The target is a C39 family peptidase from Bacteria candidate phyla; the binder is a 64-residue miniprotein.

Target sequence: MKVLYEIPLYSQNWNLDEWKKLGFSSRDDAEYWERSCCGILCVNEIASFLNETKYSTSSLIKQGQELGGYSEEYGWKHEGLVRLVEKLGLHAERKTLSTKELQKALEEKKLPIVSIKWAFKNNKLLIEKILFWKRFGGHLAVVVGYDDEGFYVNHTSKVAEQNWKAGLVPYDKFNDCYTGRAILVWK

Starting binder sequence, the first reference: QSEEDDLRTAEGRMRRYIQLVRDALAISDPAERAAAIARIRRDNERDFADEDDYSGQDYSALFQ

This is the structural model for those sequences.
Amino acid sequence: MKVLYEIPLYSQNWNLDEWKKLGFSSRDDAEYWERSCCGILCVNEIASFLNETKYSTSSLIKQGQELGGYSEEYGWKHEGLVRLVEKLGLHAERKTLSTKELQKALEEKKLPIVSIKWAFKNNKLLIEKILFWKRFGGHLAVVVGYDDEGFYVNHTSKVAEQNWKAGLVPYDKFNDCYTGRAILVWK
Amino acid sequence: QSEEDDLRTAEGRMRRYIQLVRDALAISDPAERAAAIARIRRDNERDFADEDDYSGQDYSALFQ
């Protein structure tokens, strides 16, 4: 059985010369957030879909910071992203979920932001294995559907070729990268 | 960024750790190399402890 939602992809590869139009205070400020906003883009994608509304990414960053959701030492706190989703008039819940529980959530129109390792890369460099060998994901992505083969994922990245909309991630690959931590978002 | 990396930020610390690993991998003595890598791993685990489900930065671009 297949579930697939038409959730927009918002790229993490910006034209930094347009920093002012993007809503930032300088090119350096825009460049910093381009690298640091994957969680905010996940919120924007889902909220834009559920609320049928366009949001400014720079405005969402500011609101998330005002809610205490961002730390320079650690990045975006998942509970801070929950508070941001709630400020946008949606429901959110941070949970630990199996892949079967993710499928059930999708069937119930509860849309998952998932914590992942390796940015779904096939070839992990030795340096990456040394630094991330036991721990948490450094990246968030939106699961937009599933079928018998895997999960469909919106993946954003500063690397242009790694921005893909509704890309199929086979179950073996997803399980290798998925940390089990998710934020469910629903109307 | 001062000194190439801002050690007050997660990104700056990750850039520093990437460089430390590169330097360690260039050590020719196998025992000394292994000891350097083990220390880097312990320090990295301490510095990036997953305390409150912090996440949302894409470090993959730093390895390109």

Everything here is computed, not measured: the structures are predicted, and each verdict comes from how a structure prediction model scores the interface, not from a laboratory assay.

## Step 1: Phe63 to Tyr

Q: Phe63 sits in the binder's third helix, its ring against the target's Ile127, Glu128, Leu131 and Phe132. The edit puts a hydroxyl on that ring. Is binding predicted to be better after Phe63 to Tyr, or not?

A: Better, yes, by the model's prediction, and Tyr63 enters the reference. The new ring rests on Leu125, Ile127, Glu128 and Phe132 and adds a hydrogen bond to Glu128; contact with Leu131 is gone. The likely reason is that tyrosine stays aromatic among greasy neighbors while its hydroxyl gives the acidic Glu128 a polar partner.

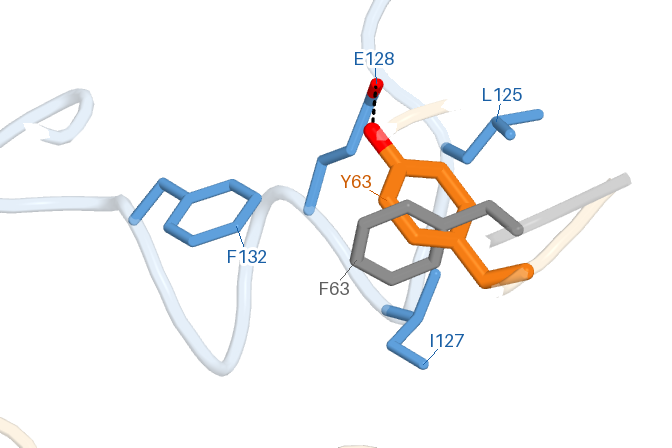
Phe63 to Tyr with the target's Leu125, Ile127, Glu128 and Phe132; the old side chain is gray, the new one orange and the target's residues blue, with the old binder laid onto the new pose. Only one of the repeated predictions is pictured each time, with dashes for its possible hydrogen bonds; the text counts only contacts that most of the models share.

## Step 2: Glu51 to Leu and Asp58 to Glu

Q: Both edits fall in binder loops. Glu51 only grazes the target, near Tyr74, Arg135, Gly137 and Gly138. Asp58 shares a backbone-to-backbone hydrogen bond with the target's Arg35. One edit swaps a charge for grease; the other keeps the charge and lengthens the side chain. In terms of predicted binding, is the double variant an improvement or a regression over the reference?

A: A regression, the model predicts, so both edits are dropped. The variant is not placed firmly enough to read its contacts. A greasy leucine near Arg135 may suit that polar edge poorly, and the longer acid may disturb its loop, but the pair cannot be split.

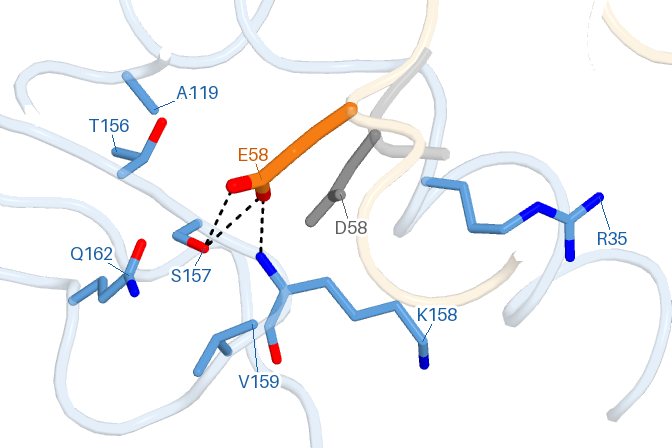
Asp58 to Glu, with the target's Arg35, Ala119, Thr156, Ser157, Lys158, Val159 and Gln162.

## Step 3: Arg8 to Thr and Ser55 to Leu

Q: Arg8, in the loop before the first helix, lies at the fringe of the target's Glu72 and Glu73. Ser55, in the loop before the third helix, pairs backbone to backbone with Trp76 and touches Leu140. How would these two edits change the binder's predicted engagement with the target?

A: They are predicted to weaken it, and the reference stands. The model settles on no reliable arrangement, so the new contacts stay unknown. Two plausible costs are the loss of a positive charge near two acids and the greater bulk of leucine in a close-fitting loop. Nothing here says which matters more.

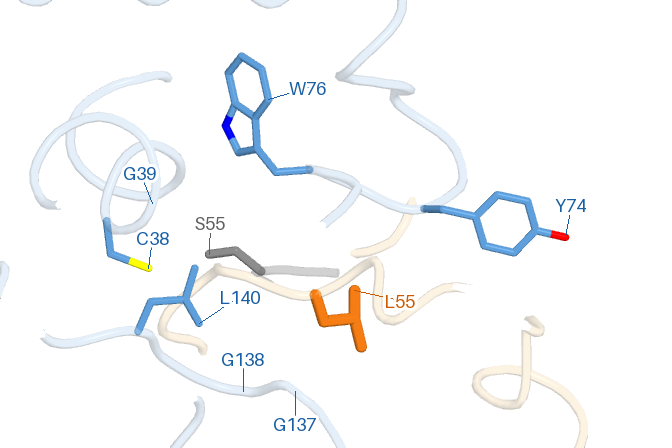
Ser55 to Leu, with the target's Cys38, Gly39, Tyr74, Trp76, Gly137, Gly138 and Leu140.

## Step 4: Ile18 to Leu

Q: Ile18, in the first helix, rests on the target's Ile127. Leucine has the same number of atoms and is just as greasy, but branches at a different point. Is binding predicted to be better after Ile18 to Leu, or not?

A: Not. It is predicted to be worse, and Ile18 stays. The pose is too uncertain to show what Leu18 touches. Since size and greasiness barely change, the difference in side-chain shape is the natural suspect, though the contacts cannot confirm it.

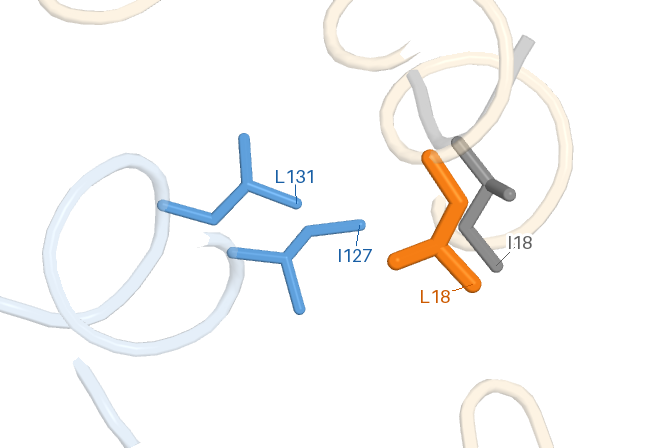
Ile18 to Leu, with the target's Ile127 and Leu131.

## Step 5: Asn44 to Arg and Ser60 to Gln

Q: Asn44, in the second helix, uses its side chain to hydrogen-bond the backbone of the target's Leu131. Ser60, in the third helix, has no steady partner. Both edits bring longer polar side chains. In terms of predicted binding, is this variant an improvement or a regression over the reference?

A: An improvement, as predicted, and both edits are carried forward. Arg44 keeps the hydrogen bond to Leu131's backbone and also lies against Leu131, Phe132 and Phe136. Gln60 gains a hydrogen bond to Gln162. Arginine's length probably lets it serve a polar and an aromatic partner at once, but the two edits share the credit.

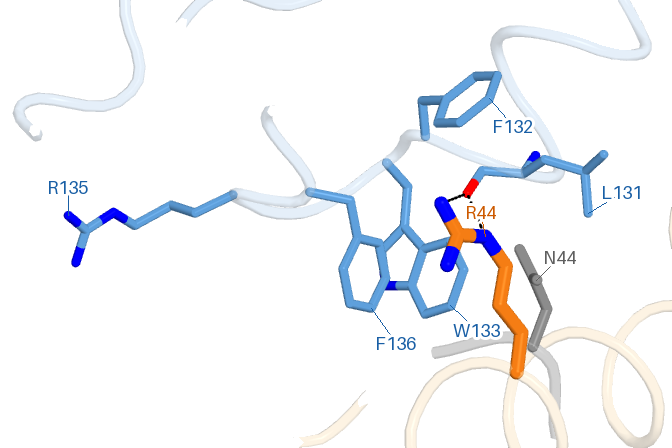
Asn44 to Arg, with the target's Leu131, Phe132, Trp133, Arg135 and Phe136.

## Step 6: Arg13 to Met and Ile18 to Lys

Q: Both residues are in the first helix. Arg13 lies along the target's Glu73 and hydrogen-bonds its backbone; Ile18 still rests on Ile127. One edit removes a charge, the other introduces one. How would the pair change the predicted engagement?

A: It is predicted to weaken engagement severely, and neither edit is kept. No trustworthy pose emerges. Methionine cannot replace arginine's hydrogen bond or its charge beside an acid, and lysine brings a charge to a greasy contact. Both probably hurt, in unknown proportion.

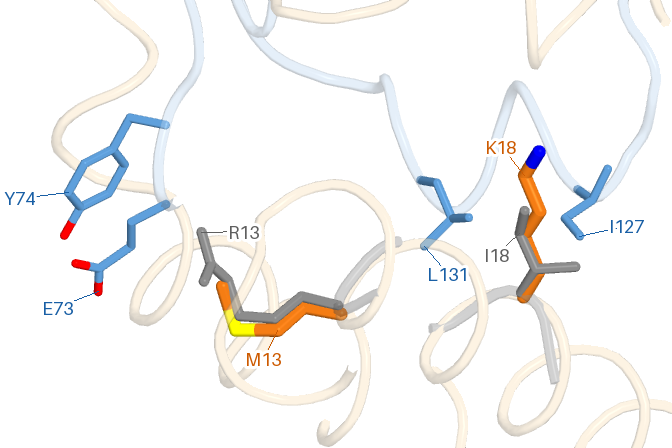
Arg13 to Met and Ile18 to Lys, with the target's Glu73, Tyr74, Ile127 and Leu131; the variant is laid onto the earlier design's pose.

## Step 7: Glu51 to Gln

Q: Position 51 returns with a milder edit. Glu51 now leans on the target's Phe136. Glutamine is almost the same size but has no charge. Is binding predicted to be better after Glu51 to Gln, or not?

A: Better, yes, in the model's prediction, and Gln51 joins the reference. It sits against Tyr74 instead of Phe136. Elsewhere, Asp52's backbone gains a hydrogen bond to Arg181, while Asp53 loses its salt bridge to that same arginine. A neutral polar side chain may rest more easily beside an aromatic ring than a charged one, but with contacts traded both ways this is a tentative reading.

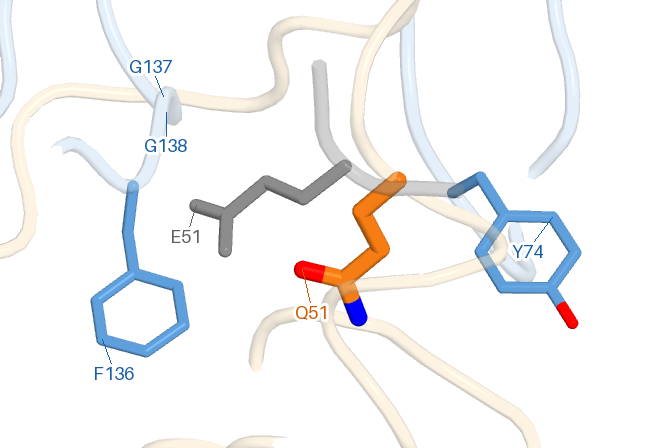
Glu51 to Gln, with the target's Tyr74, Phe136, Gly137 and Gly138.

## Step 8: Val21 to Ala and Gln57 to His

Q: Val21, in the first helix, fits among the target's Ile127, Ile130 and Leu131. Gln57, in a loop, touches Arg35 and pairs backbone to backbone with Gly138. In terms of predicted binding, is the double variant an improvement or a regression?

A: Neither; it is predicted to perform on par, so the reference does not change. The smaller Ala21 keeps Ile130 and Leu131 but loses Ile127. His57 keeps its backbone pairing and gains a hydrogen bond to Ser36. A small loss and a small gain may be cancelling, though the pair cannot prove it.

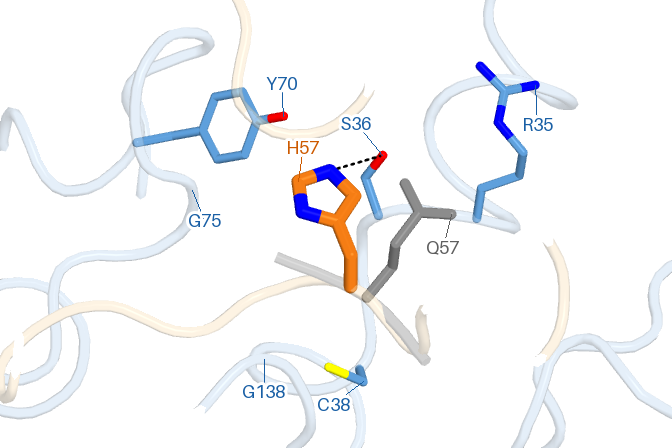
Gln57 to His, with the target's Arg35, Ser36, Cys38, Tyr70, Gly75 and Gly138.

## Step 9: Tyr63 to Leu

Q: Tyr63 touches Leu125, Ile127 and Glu128, and hydrogen-bonds Glu128. Leucine would keep the grease but lose both ring and hydroxyl. How would Tyr63 to Leu change the predicted engagement?

A: It is predicted to weaken it greatly, and Tyr63 stays. Leu63 still meets Ile127 and Glu128, but Leu125 and the hydrogen bond are lost. Farther away, Asp52 loses its salt bridge to Arg181. The smaller side chain, with no polar group for Glu128, likely leaves this site underfilled.

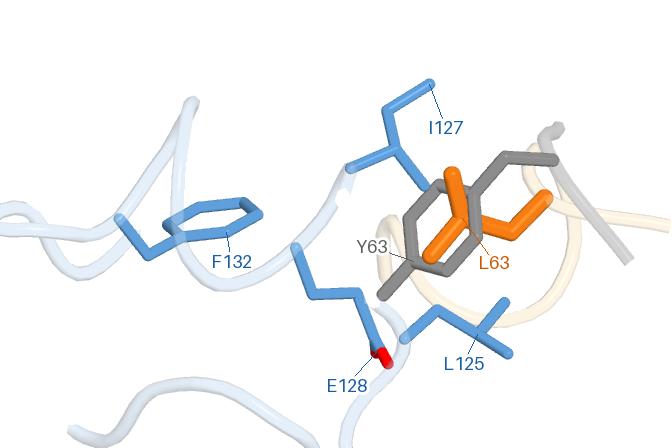
Tyr63 to Leu, with the target's Leu125, Ile127, Glu128 and Phe132.

## Step 10: Arg44 to Gln

Q: Arg44 hydrogen-bonds the backbone of Leu131 and lies along Leu131, Trp133 and Phe136. Glutamine is polar too, but shorter and uncharged. Is binding predicted to be better after Arg44 to Gln, or not?

A: Not. It is predicted to be worse, and Arg44 remains. Gln44 hydrogen-bonds the backbone of Ile130 instead and keeps Leu131, but no longer reaches Trp133 or Phe136. Nearby, Arg41 loses its own contacts with Ile130. The shorter side chain probably cannot cover the aromatic pair.

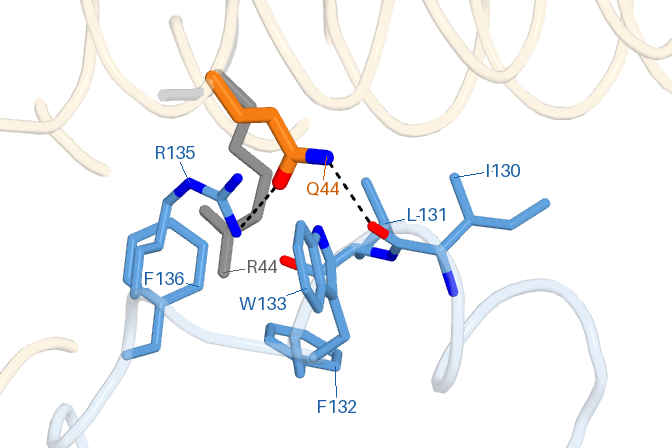
Arg44 to Gln, with the target's Ile130, Leu131, Phe132, Trp133, Arg135 and Phe136.

## Step 11: Asp52 to Glu and Tyr63 to Leu

Q: Leucine at 63 is tried again, this time with an edit in the loop after the second helix. Asp52 forms salt bridges with the target's Arg94 and Arg181, and its backbone also hydrogen-bonds Arg181. Glutamate is one carbon longer. In terms of predicted binding, is this an improvement or a regression?

A: A large regression, the model predicts, and neither edit is kept. Glu52 keeps the backbone hydrogen bond but gives up both salt bridges and shifts toward Arg135. Leu63 again lacks Leu125 and the hydrogen bond to Glu128. As Leu63 alone is predicted to be very costly, Glu52's own share is unclear.

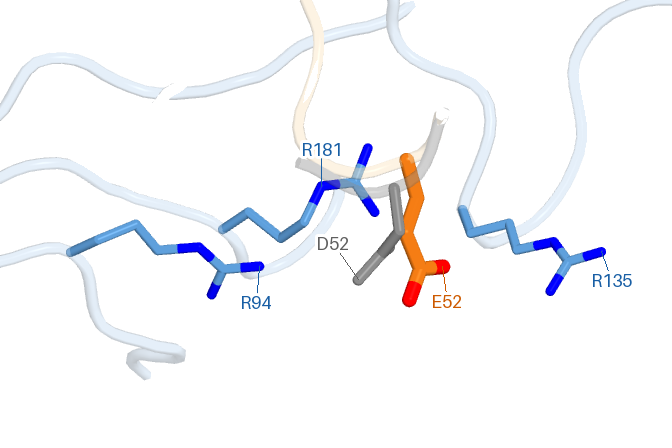
Asp52 to Glu, with the target's Arg94, Arg135 and Arg181.

## Step 12: Leu25 to Phe

Q: Leu25, in the first helix, touches the target's Leu126 and Ile130. Phenylalanine is greasy too, but larger and flat. How would this edit change the predicted engagement?

A: It is predicted to weaken it, so Leu25 stays. Phe25 touches the same two residues, so its own contacts do not explain the result. Elsewhere, Asp50 leaves Tyr74, Asp58 leaves His139, and Gln57 loses its backbone pairing with Gly138. Perhaps the larger ring forces small shifts.

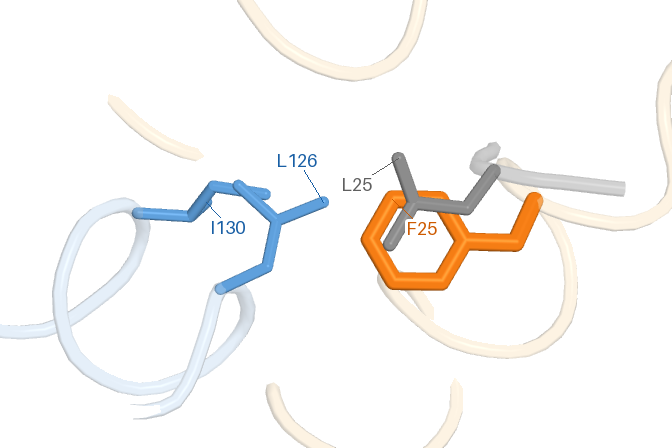
Leu25 to Phe, with the target's Leu126 and Ile130.

## Step 13: Asp50 to Pro and Ser55 to Gly

Q: Asp50, at the end of the second helix, touches Tyr74. Ser55 pairs backbone to backbone with Trp76, hydrogen-bonds His78, and touches Gly138 and Leu140. Is binding predicted to be better with both edits, or not?

A: Not better; it is predicted to be unchanged, and the reference stays as it is. Pro50 has no steady partner. Gly55 loses the side-chain contacts but keeps the backbone pairing with Trp76, which may be the part that counts.

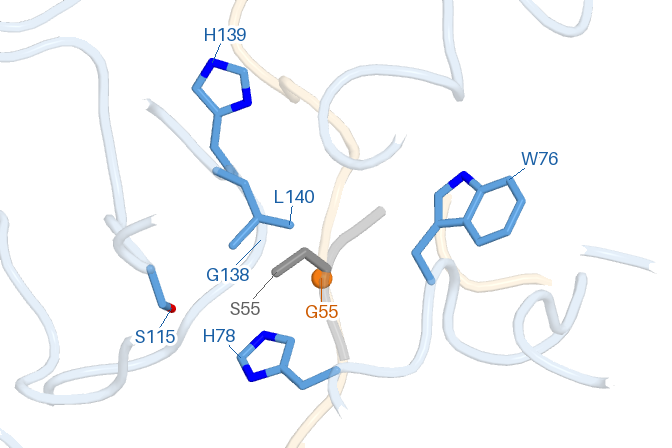
Ser55 to Gly, with the target's Trp76, His78, Ser115, Gly138, His139 and Leu140.

## Step 14: Val21 to Phe and Arg44 to Gly

Q: Val21 again fits among Ile127, Ile130 and Leu131, and Arg44 still spans Leu131, Trp133 and Phe136. One edit adds a large ring; the other strips a side chain away. In terms of predicted binding, is this an improvement or a regression?

A: A large regression, by prediction, and both edits are dropped. The model finds no dependable pose. Phenylalanine may be too big for its site, and glycine has no side chain to replace arginine's contacts; the two effects cannot be separated.

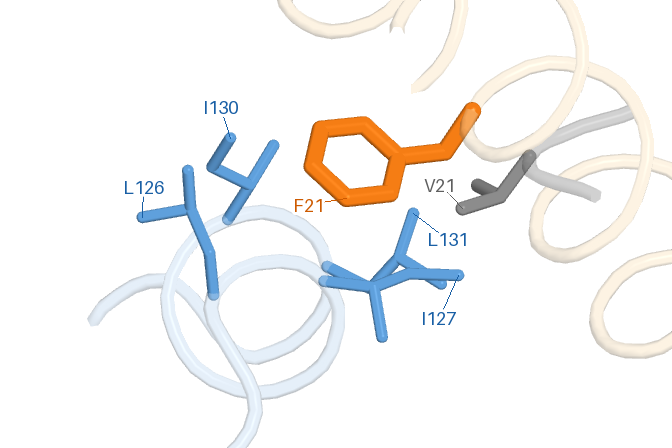
Val21 to Phe, with the target's Leu126, Ile127, Ile130 and Leu131.

## Step 15: Arg44 to Met and Gln60 to Ala

Q: Arg44 keeps its hydrogen bond to Leu131's backbone and its aromatic neighbors. Gln60 touches Gln162. Methionine is long and greasy; alanine is merely small. How would this pair change the predicted engagement?

A: It is predicted to weaken it greatly, and the reference keeps Arg44 and Gln60. Met44 still meets Leu131 and Trp133 but loses Phe136 and the hydrogen bond. Ala60 just grazes Val159. Grease alone seems a poor stand-in for arginine, though Ala60 may share the blame.

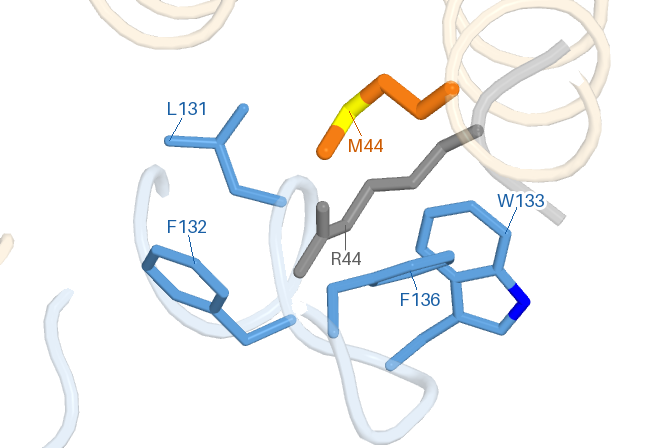
Arg44 to Met, with the target's Leu131, Phe132, Trp133 and Phe136.

## Step 16: Tyr17 to Leu and Ser55 to Gly

Q: Tyr17, in the first helix, touches the target's Leu131. Ser55 has the same partners as in step 13, and glycine is tried there again with a new companion. Is binding predicted to be better after these edits, or not?

A: Better, yes, as predicted, and both edits enter the reference. Leu17 still touches Leu131, and Gly55 keeps its backbone pairing with Trp76. Elsewhere, Gln51 gains a hydrogen bond to Tyr74's backbone, and Asp52's backbone gains one to Arg94. Leucine against leucine is a natural greasy match, but the direct contacts do not fully explain the gain, and the edits are not separated.

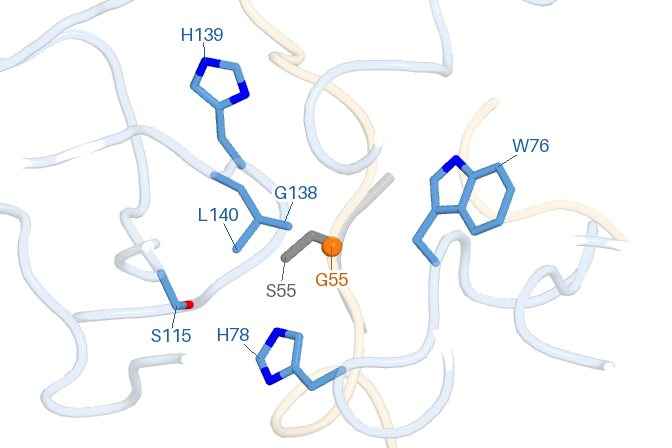
Ser55 to Gly, with the target's Trp76, His78, Ser115, Gly138, His139 and Leu140.

## What this target wants

The last reference is the best design overall, predicted to bind far better than the start. It carries Leu17, Arg44, Gln51, Gly55, Gln60 and Tyr63.

Final binder sequence: QSEEDDLRTAEGRMRRLIQLVRDALAISDPAERAAAIARIRRDRERDFADQDDYGGQDYQALYQ

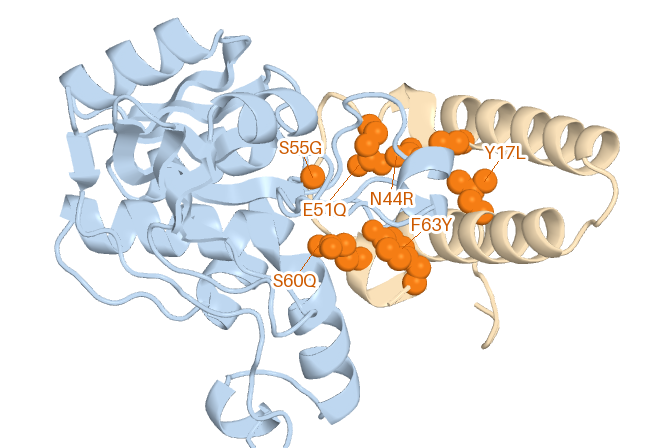
The whole final complex, target pale blue and binder pale orange, with the side chains that differ from the start shown as orange spheres.

The predictions favor a greasy first helix against the target's Leu126, Ile127, Ile130 and Leu131. Ile18 and Leu25 are best left alone: even close greasy substitutes are predicted to cost binding. Val21 seems to tolerate trimming better than enlargement, though both tests came with a second edit. Leu17 suits Leu131, but its gain arrived alongside Gly55.

Position 63 gives the clearest lesson. It wants an aromatic ring with a hydroxyl, placed by Leu125, Ile127 and Glu128: tyrosine is predicted to beat phenylalanine, and leucine to fall far behind. Position 44 wants arginine, long enough to join Leu131's backbone to Trp133 and Phe136. Glutamine alone is predicted to be worse, and glycine and methionine fared badly in pairs.

In the loops, position 51 favors neutral, polar glutamine over glutamate. Position 55 appears to work mainly through its backbone, so glycine is acceptable and bulky leucine is doubtful. Asp52 and Asp53 face Arg94 and Arg181, where acids make chemical sense, and Arg13 suits Glu73; no edit tests any of these three alone.

What to avoid, on these predictions, is a charge facing Ile127, extra bulk in the snug greasy sites, and a short or purely greasy side chain where arginine spans polar and aromatic partners.